User: How does this 67-residue minibinder sit on its target, a GIY-YIG domain-containing protein from Gammaproteobacteria?

Starting design: GREYARLLRRLAELVRDLDGFPPAIRSAWRRIYDYLANVDMDDPEEAEEAAAILRSFVAYLERRRAQ

Target: MDYEHLQALFEKEFEEIAERFKCFNLSIEQARASNEECIWHPGVYIWVHKKDGVLRVGRSLSNSRKRALEHINADTGGQMRAYGKDETTSLYLFNVRDRDQYHWVAALEIYFENMLRPKIKAGRLG

Backbone model:
């Protein structure tokens, strides 16, 4: 699943609120180093690997980028550390511009988890 | 506790006319409802996060209704 296709699906499903989000397509290096506006906002994160597809979907109600990187550092699922060293791994973020709109983040995470069926399932979703 | 139950009652009131809402808001309600139905309220961290999400959605719907 590439970023442009996923973004189009998001914009179609959530048309009325899509502009409330700042969306990112990041390499591993960019995920660690970027200082772009809104990158540290609440949001949904998606780890994607070129060969293995969607690895993990999750959310943070405080900092989606930080939470996503914690999975690399903690080796979530026993695999995420290795994916974090692979240059073909990308991080997508769908962050809310308004930091207190948690409900959109929660709704979007569930939508992506169900649609994308990640290899490493989110614990809160079972 | 008491805040969570109050917020659930208020949410139920706010979504009585859900058919009048844009598709994205109805989609968000469906997802949030499923999430709330599966929260382990005995886990303090899950309960606190659920309350934050619920509070956020109720506040949004209140602001929308006031416009």
């Amino acid at each position: 699943m590439d970023y442009e296709h996923l973004q189009a699906l998001f914009e179609k499903e959530f048309e009325e609120i899509a502009e409330r989000f700042k969306c990112f397509n990041l390499s591993i290096e960019q995920a660690r180093a970027s200082n772009e506006e809104c990158i540290w906002h609440p949001g949904v994160y998606i780890w994607v690997h070129k060969k293995d597809g969607v690895l993990r979907v999750g959310r943070s109600l405080s900092n989606s980028r930080k939470r996503a990187l914690e999975h690399i550092n903690a080796d979530t699922g026993g695999q995420m550390r290795a994916y974090g060293k692979d240059e073909t791994t990308s991080l997508y973020l769908f962050n809310v511009r308004d930091r207190d709109q948690y409900h959109w983040v929660a709704a979007l995470e569930i939508y992506f988890e169900n649609m994308l069926r990640p290899k490493i399932k989110a614990g809160r979703l079972g | 506790g008491r805040e969570y139950a109050r917020l659930l009652r208020r949410l139920a009131e706010l979504v009585r006319d859900l058919d009048g809402f844009p598709p994205a808001i109805r989609s968000a309600w469906r997802r949030i409802y499923d999430y709330l139905a599966n929260v382990d309220m005995d886990d303090p961290e899950e309960a606190e996060e659920a309350a934050a999400i619920l509070r956020s959605f109720v506040a949004y719907l209140e602001r929308r209704r006031a416009q």

Advisor: It leans on its second and third helices. Helix 2 lies against target Glu13, Phe14 and the stretch from His103 to Ile110, while helix 3 meets target Arg59, Leu61 and the region around His103. All structures and binding effects here are inferred by computation, not observed.

User: What does the first step, Ile25→Thr + Glu49→Tyr, do to the binder?

Advisor: Ile25 grazes target Trp104, and Glu49 forms a salt bridge with target Arg59 beside Leu61. The pair is predicted to impair binding, and no reliable pose emerges. Tyrosine may be too bulky here, though either swap could be responsible.

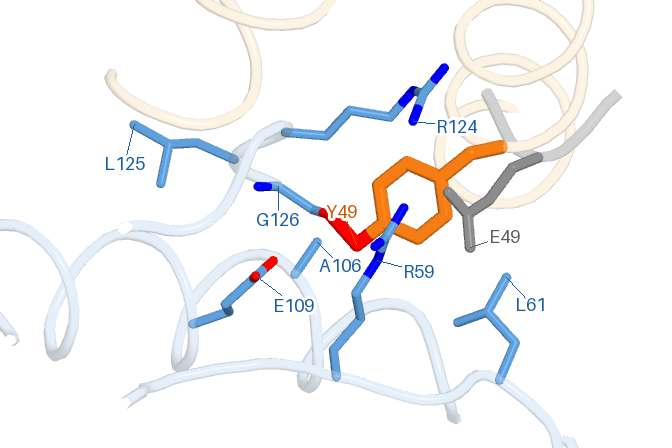
Glu49→Tyr is shown with the old side chain gray, the new one orange and target residues, including Arg59 and Leu61, blue. Dashes in these pictures mark polar contacts in a single prediction; the text goes by what most predictions agree on, which may be fewer bonds.

User: What about Ile53→Leu + Phe57→Tyr in helix 3?

Advisor: Ile53 rests against target Leu61 and Ala106, and Phe57 against target His103. This step is predicted to impair binding and leaves the placement uncertain. Leucine's different branching or tyrosine's added hydroxyl might disturb the fit.

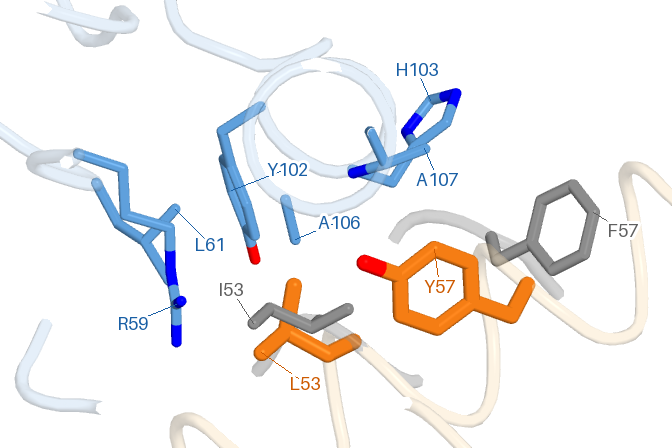
Ile53→Leu + Phe57→Tyr appears with target Leu61, His103 and Ala106.

User: And Pro22→Asn + Ile53→Asp?

Advisor: Loop residue Pro22 touches target Glu16, while Ile53 covers target Leu61 and Ala106. The swaps are predicted to impair binding. The new contacts are unclear, but a charge on that nonpolar patch is probably costly.

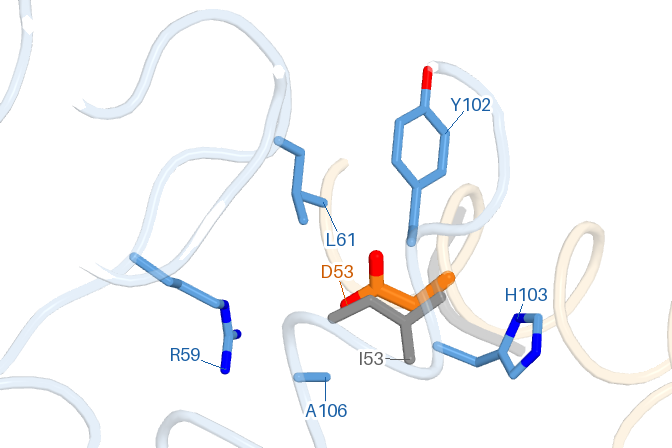
Ile53→Asp is overlaid on the earlier pose near target Leu61 and Ala106.

User: How does Ala24→Ser + Ala52→Glu fare?

Advisor: Ala24 nestles against target Phe14 and Glu16, with a backbone hydrogen bond to the latter, and Ala52 meets target Tyr102. The combination is predicted to impair binding. No dependable pose results, but these close contacts may suit methyl groups better than polar ones.

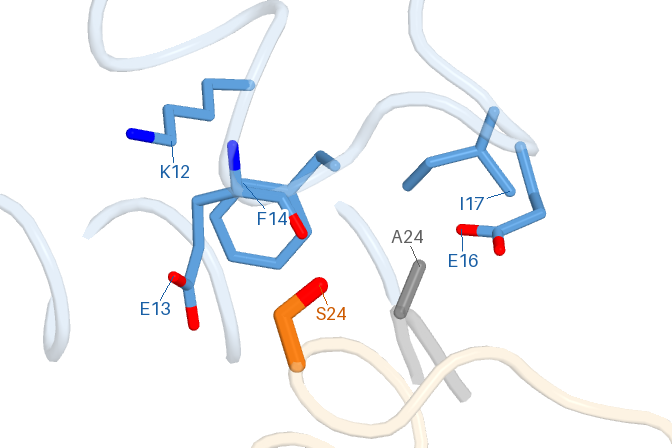
Ala24→Ser is laid onto the earlier pose beside target Phe14 and Glu16.

User: What happens with Ala28→Glu + Ile32→Gln in helix 2?

Advisor: Ala28 contacts target Trp104, and Ile32 target His103. Replacing them is predicted to impair binding, with no settled arrangement. Burying polar groups among these rings may cost more in lost hydration than it returns.

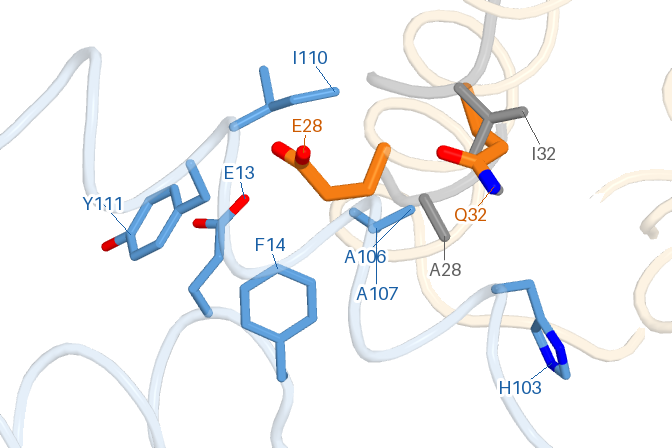
Ala28→Glu + Ile32→Gln is superimposed on the earlier pose near target Phe14, His103 and Ile110.

User: And Ala24→Leu + Glu49→Tyr?

Advisor: Ala24 sits by target Phe14 and Glu16, and Glu49 pairs with target Arg59. This pairing is predicted to impair binding. Its geometry is uncertain, but both side chains grow, so crowding is plausible.

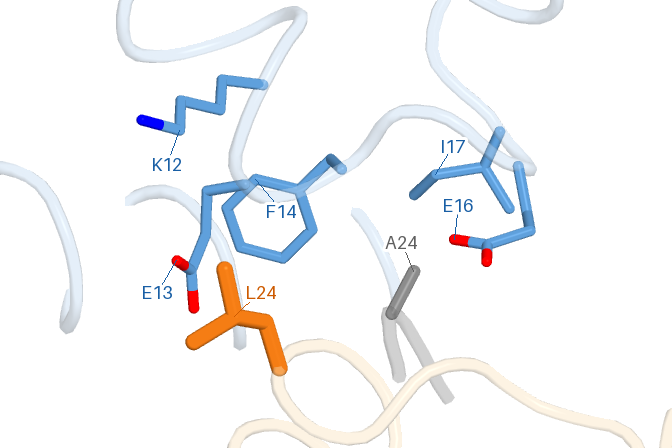
Ala24→Leu is overlaid on the earlier pose by target Glu13, Phe14 and Glu16.

User: What of Glu49→Leu + Tyr60→Phe?

Advisor: Glu49 meets target Arg59 and Leu61, while Tyr60 lies against target His103 and Trp104. The step is predicted to impair binding severely. It removes a charge and a hydroxyl, but without a trustworthy pose the cause stays open.

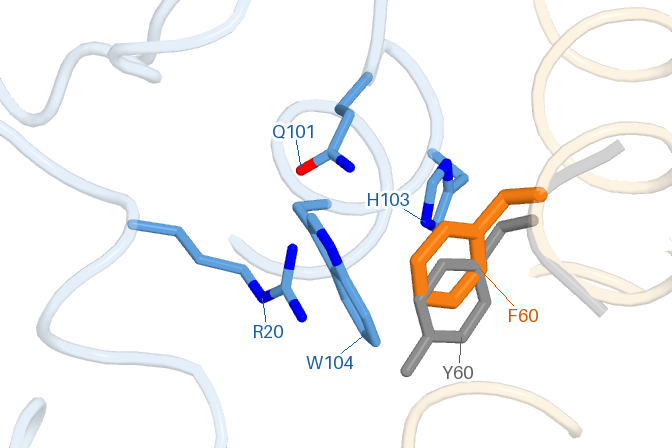
Tyr60→Phe is placed on the earlier pose beside target His103 and Trp104.

User: How about Ser56→Tyr + Phe57→Tyr?

Advisor: Ser56 hydrogen-bonds to target His103 and the backbone of target Asp100 and Tyr102, and Phe57 touches that same histidine. Together the swaps are predicted to impair binding. No clear pose forms, and tyrosine's hydroxyl probably reaches too far to replace serine's.

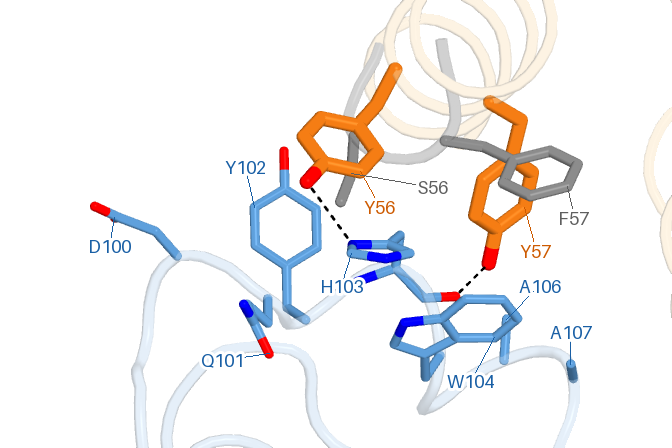
Ser56→Tyr + Phe57→Tyr is drawn with target Asp100, Tyr102 and His103.

User: And Ser27→Asp + Ser56→Phe?

Advisor: Ser27 hydrogen-bonds to target Glu13, and Ser56 to the target backbone near His103. This change is predicted to impair binding, so the starting design remains the current lead. The contacts are unresolved, but aspartate could repel the glutamate, and phenylalanine has no hydroxyl to offer.

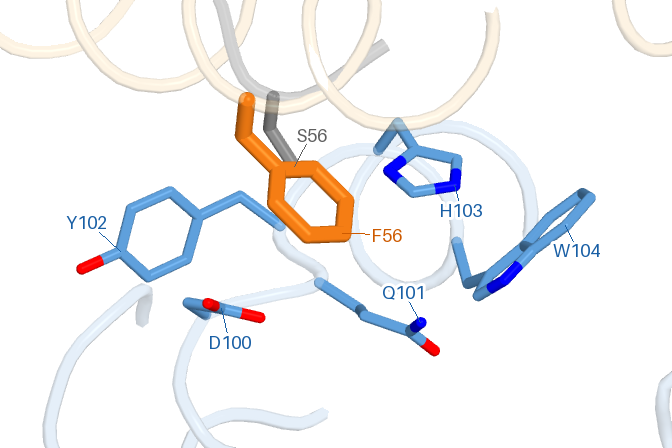
Ser56→Phe is laid onto the earlier pose near target Asp100, Tyr102 and His103.

User: What does Ile32→Leu + Glu49→Ala do?

Advisor: Ile32 touches target His103, and Glu49 holds the salt bridge to target Arg59. The pair is predicted to improve binding greatly and becomes the current lead. Leu32 settles against target Ala106 and Ile110, while Ala49 only brushes target Arg59 and Leu61.

The binder also shifts. Its Ile25 now presses on target Trp104, and its Trp29 on target His103 and Trp104. Binder Pro22 leaves target Glu16, and binder Ala24 loses its hydrogen bond there and its contact with target Phe14. Better nonpolar packing may outweigh the lost salt bridge, though neither swap can be credited alone.

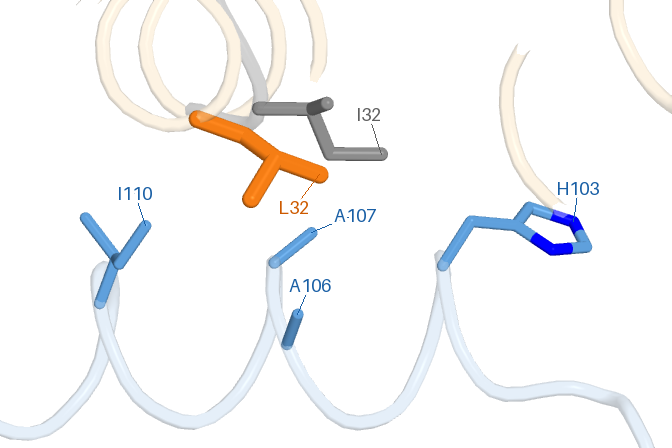
Ile32→Leu appears among target His103, Ala106, Ala107 and Ile110.

User: From there, what about Trp29→Leu + Phe57→Gly?

Advisor: Trp29 contacts target His103, Trp104 and Ala107, and Phe57 also meets that histidine. This step is predicted to improve binding, so both swaps join the current lead. Leu29 rests on target Trp104, while Gly57 hardly reaches target His103. Less bulk may let the helices seat more comfortably, although the contacts alone do not explain the gain.

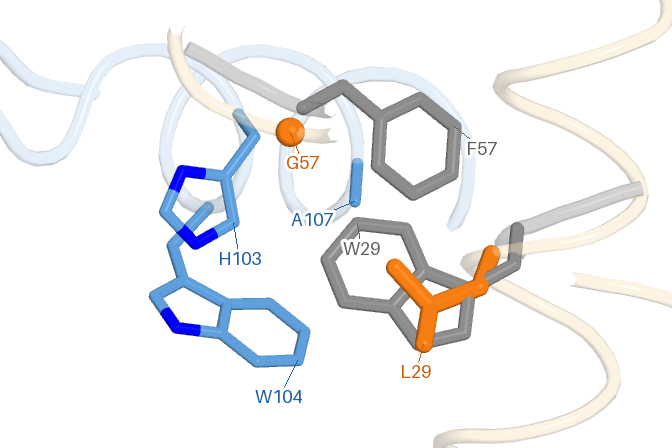
Trp29→Leu + Phe57→Gly is shown with target His103, Trp104 and Ala107.

User: And Tyr35→Arg + Tyr60→Phe?

Advisor: Tyr35, in helix 2, now hydrogen-bonds to target Arg59 and lies against target Ile110 and Leu125. Tyr60 covers target His103 and Trp104. The swaps are predicted to impair binding. Phe60 keeps its partners, while Arg35 retains target Ile110 and bonds to the backbone of target Arg124 but loses the other contacts. That loss, or a positive charge near target Arg59, is the likelier cause.

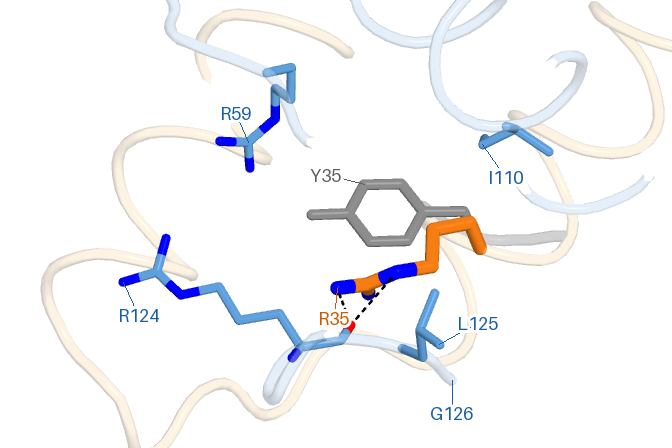
Tyr35→Arg is drawn beside target Arg59, Ile110, Arg124 and Leu125.

User: How does Phe21→Tyr + Ser56→Tyr fare?

Advisor: Loop residue Phe21 touches target Glu16, and Ser56 hydrogen-bonds to target Asp100, Tyr102 and His103. The combination is predicted to impair binding sharply. Tyr21 finds no stable partner, Tyr56 touches serine's neighbors without the hydrogen bonds, and binder Leu32 loses target His103. A ring apparently cannot stand in for that compact polar network.

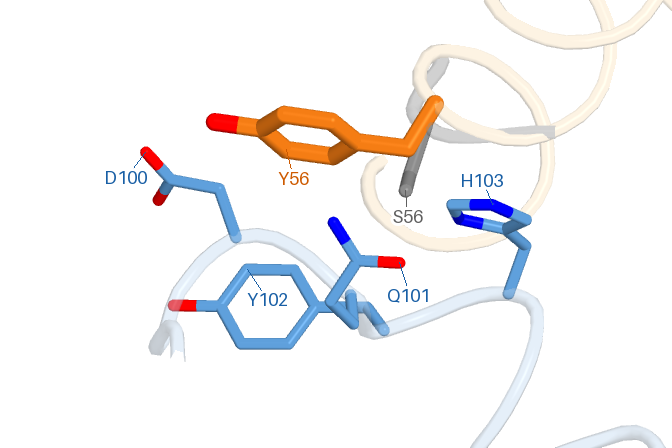
Ser56→Tyr appears against target Asp100, Tyr102 and His103.

User: What happens with Glu46→Asn + Ile53→Leu?

Advisor: Glu46, in helix 3, forms a salt bridge with target Arg124, and Ile53 fits against target Leu61 and Ala106. This step is predicted to impair binding greatly, leaving no reliable pose. Asparagine lacks the charge for that bridge, and leucine may be a poorer shape for the patch.

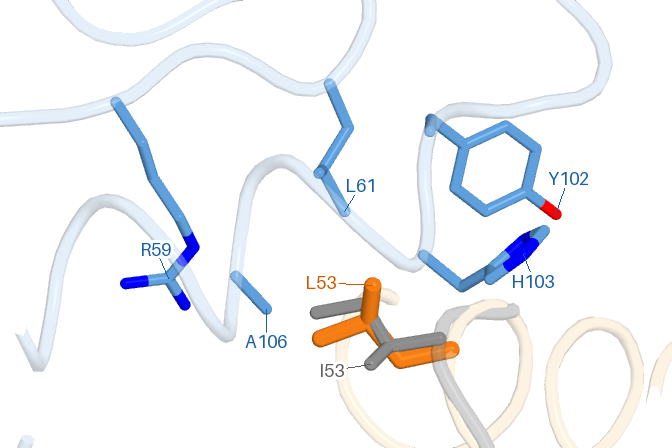
Ile53→Leu is shown near target Leu61, Tyr102 and Ala106.

User: And Arg31→Lys + Tyr60→Met?

Advisor: Arg31 leans on target Ile110, and Tyr60 on target His103 and Trp104. Predicted binding is essentially unchanged, so the current lead stays. Both replacements keep those contacts. Binder Phe21 gains target Trp104 and binder Ala28 gains target Ala107, while binder Ser56 loses its bond to the backbone of target Tyr102. Both swapped positions seem mainly to supply packing surface.

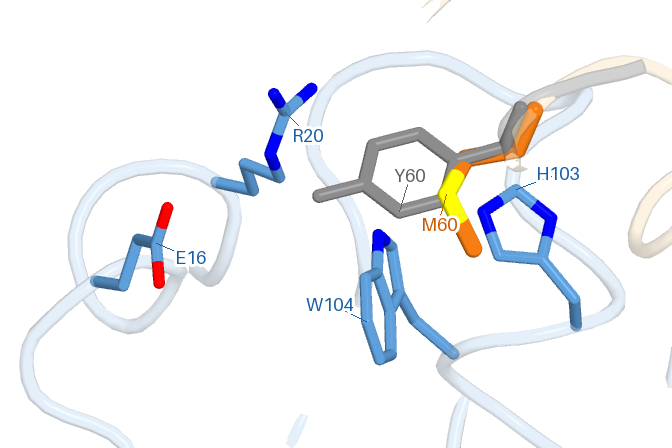
Tyr60→Met is drawn with target His103 and Trp104.

User: What about Gly57→Phe + Tyr60→Phe?

Advisor: Gly57 skims target His103, and Tyr60 meets target His103 and Trp104. Binding is predicted to stay about the same, and neither swap is kept. Phe57 regains the histidine, Phe60 holds both rings, and binder Ala28 picks up target Ala107. This hints that Tyr60's hydroxyl is dispensable and that Leu29 mattered more than Gly57 earlier, though neither point is isolated.

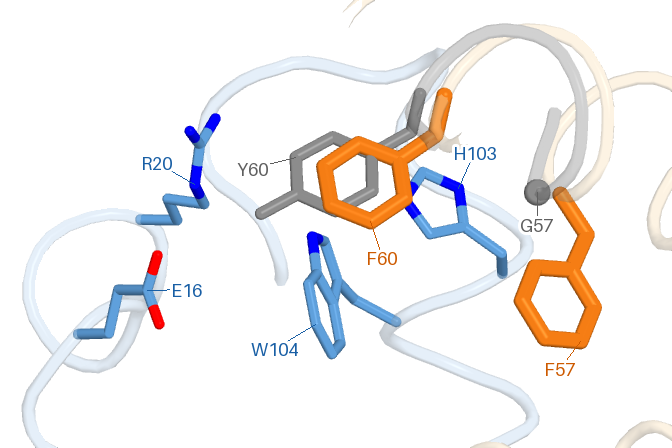
Gly57→Phe + Tyr60→Phe appears beside target His103 and Trp104.

User: How about Ala24→Tyr + Tyr35→Ile?

Advisor: Ala24 now touches target Glu13, and Tyr35 spans target Arg59, Ile110 and Leu125. The pair is predicted to impair binding heavily. The placement is uncertain, but a ring may crowd position 24, and isoleucine lacks tyrosine's reach and hydroxyl.

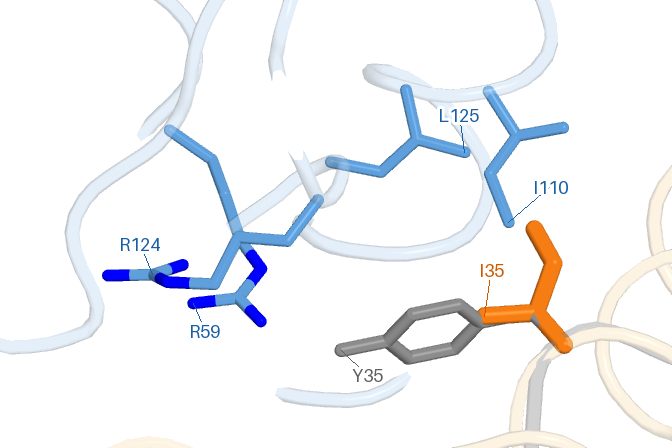
Tyr35→Ile is overlaid on the earlier pose near target Arg59, Ile110 and Leu125.

User: And Ala28→Glu + Arg64→Lys?

Advisor: Ala28 rests on target Phe14, and Arg64, in helix 3, forms a salt bridge with target Glu16. This change is predicted to impair binding strongly. Lys64 keeps the bridge, while Glu28 lies against target Phe14 and Tyr111, so a charge in aromatic surroundings is the likelier problem.

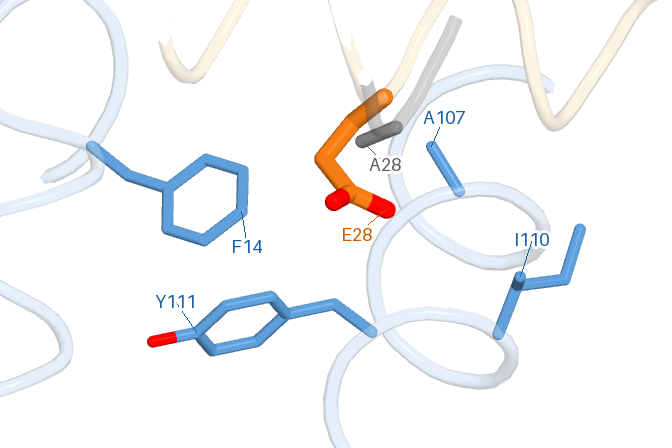
Ala28→Glu is shown among target Phe14, Ala107, Ile110 and Tyr111.

User: What does Gly20→Ala + Tyr35→Lys do?

Advisor: Loop residue Gly20 grazes target Glu16, and Tyr35 engages target Arg59, Ile110 and Leu125. The step is predicted to impair binding severely, with no dependable pose. Alanine could strain the loop, and lysine could be repelled by the target arginine.

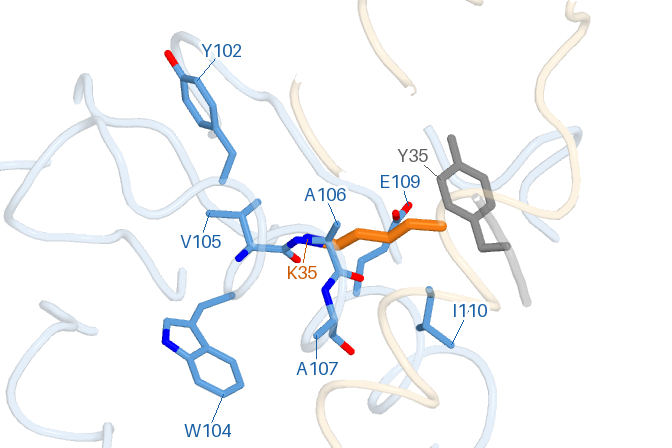
Tyr35→Lys is laid onto the earlier pose with target Ala106, Glu109 and Ile110.

User: Which design comes out best, and what does this target want?

Advisor: The best carries Trp29→Leu + Ile32→Leu + Glu49→Ala + Phe57→Gly. It is predicted to bind far better than the start, with a confidently modelled interface.

Final design: GREYARLLRRLAELVRDLDGFPPAIRSALRRLYDYLANVDMDDPEEAEAAAAILRSGVAYLERRRAQ

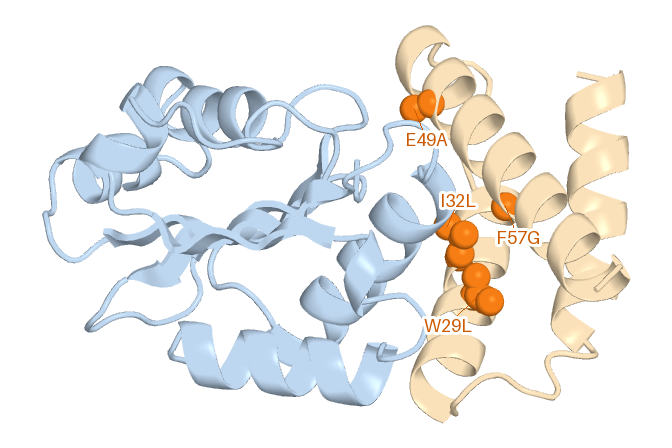
The final complex shows the target in pale blue, the binder in pale orange and the changed side chains as orange spheres.

The predictions favor a nonpolar core of modestly sized side chains, with binder Ile25, Ala28, Leu29, Leu32 and Ile53 covering target Phe14, Leu61, His103, Trp104 and Ala106. Around it, they favor a small hydrogen-bonding serine at binder position 56, a tyrosine at 35 reaching target Arg59 and Ile110, and salt bridges from binder Glu46 and Arg64 to target Arg124 and Glu16, respectively. Binder position 49 does well as alanine, while 31 tolerates lysine and 60 accepts methionine or phenylalanine.

They disfavor bulk at binder positions 24, 49 and 56, acids at 28 and 53, leucine at 53, and replacing Tyr35. Because every step pairs two swaps, each single-position preference remains an inference.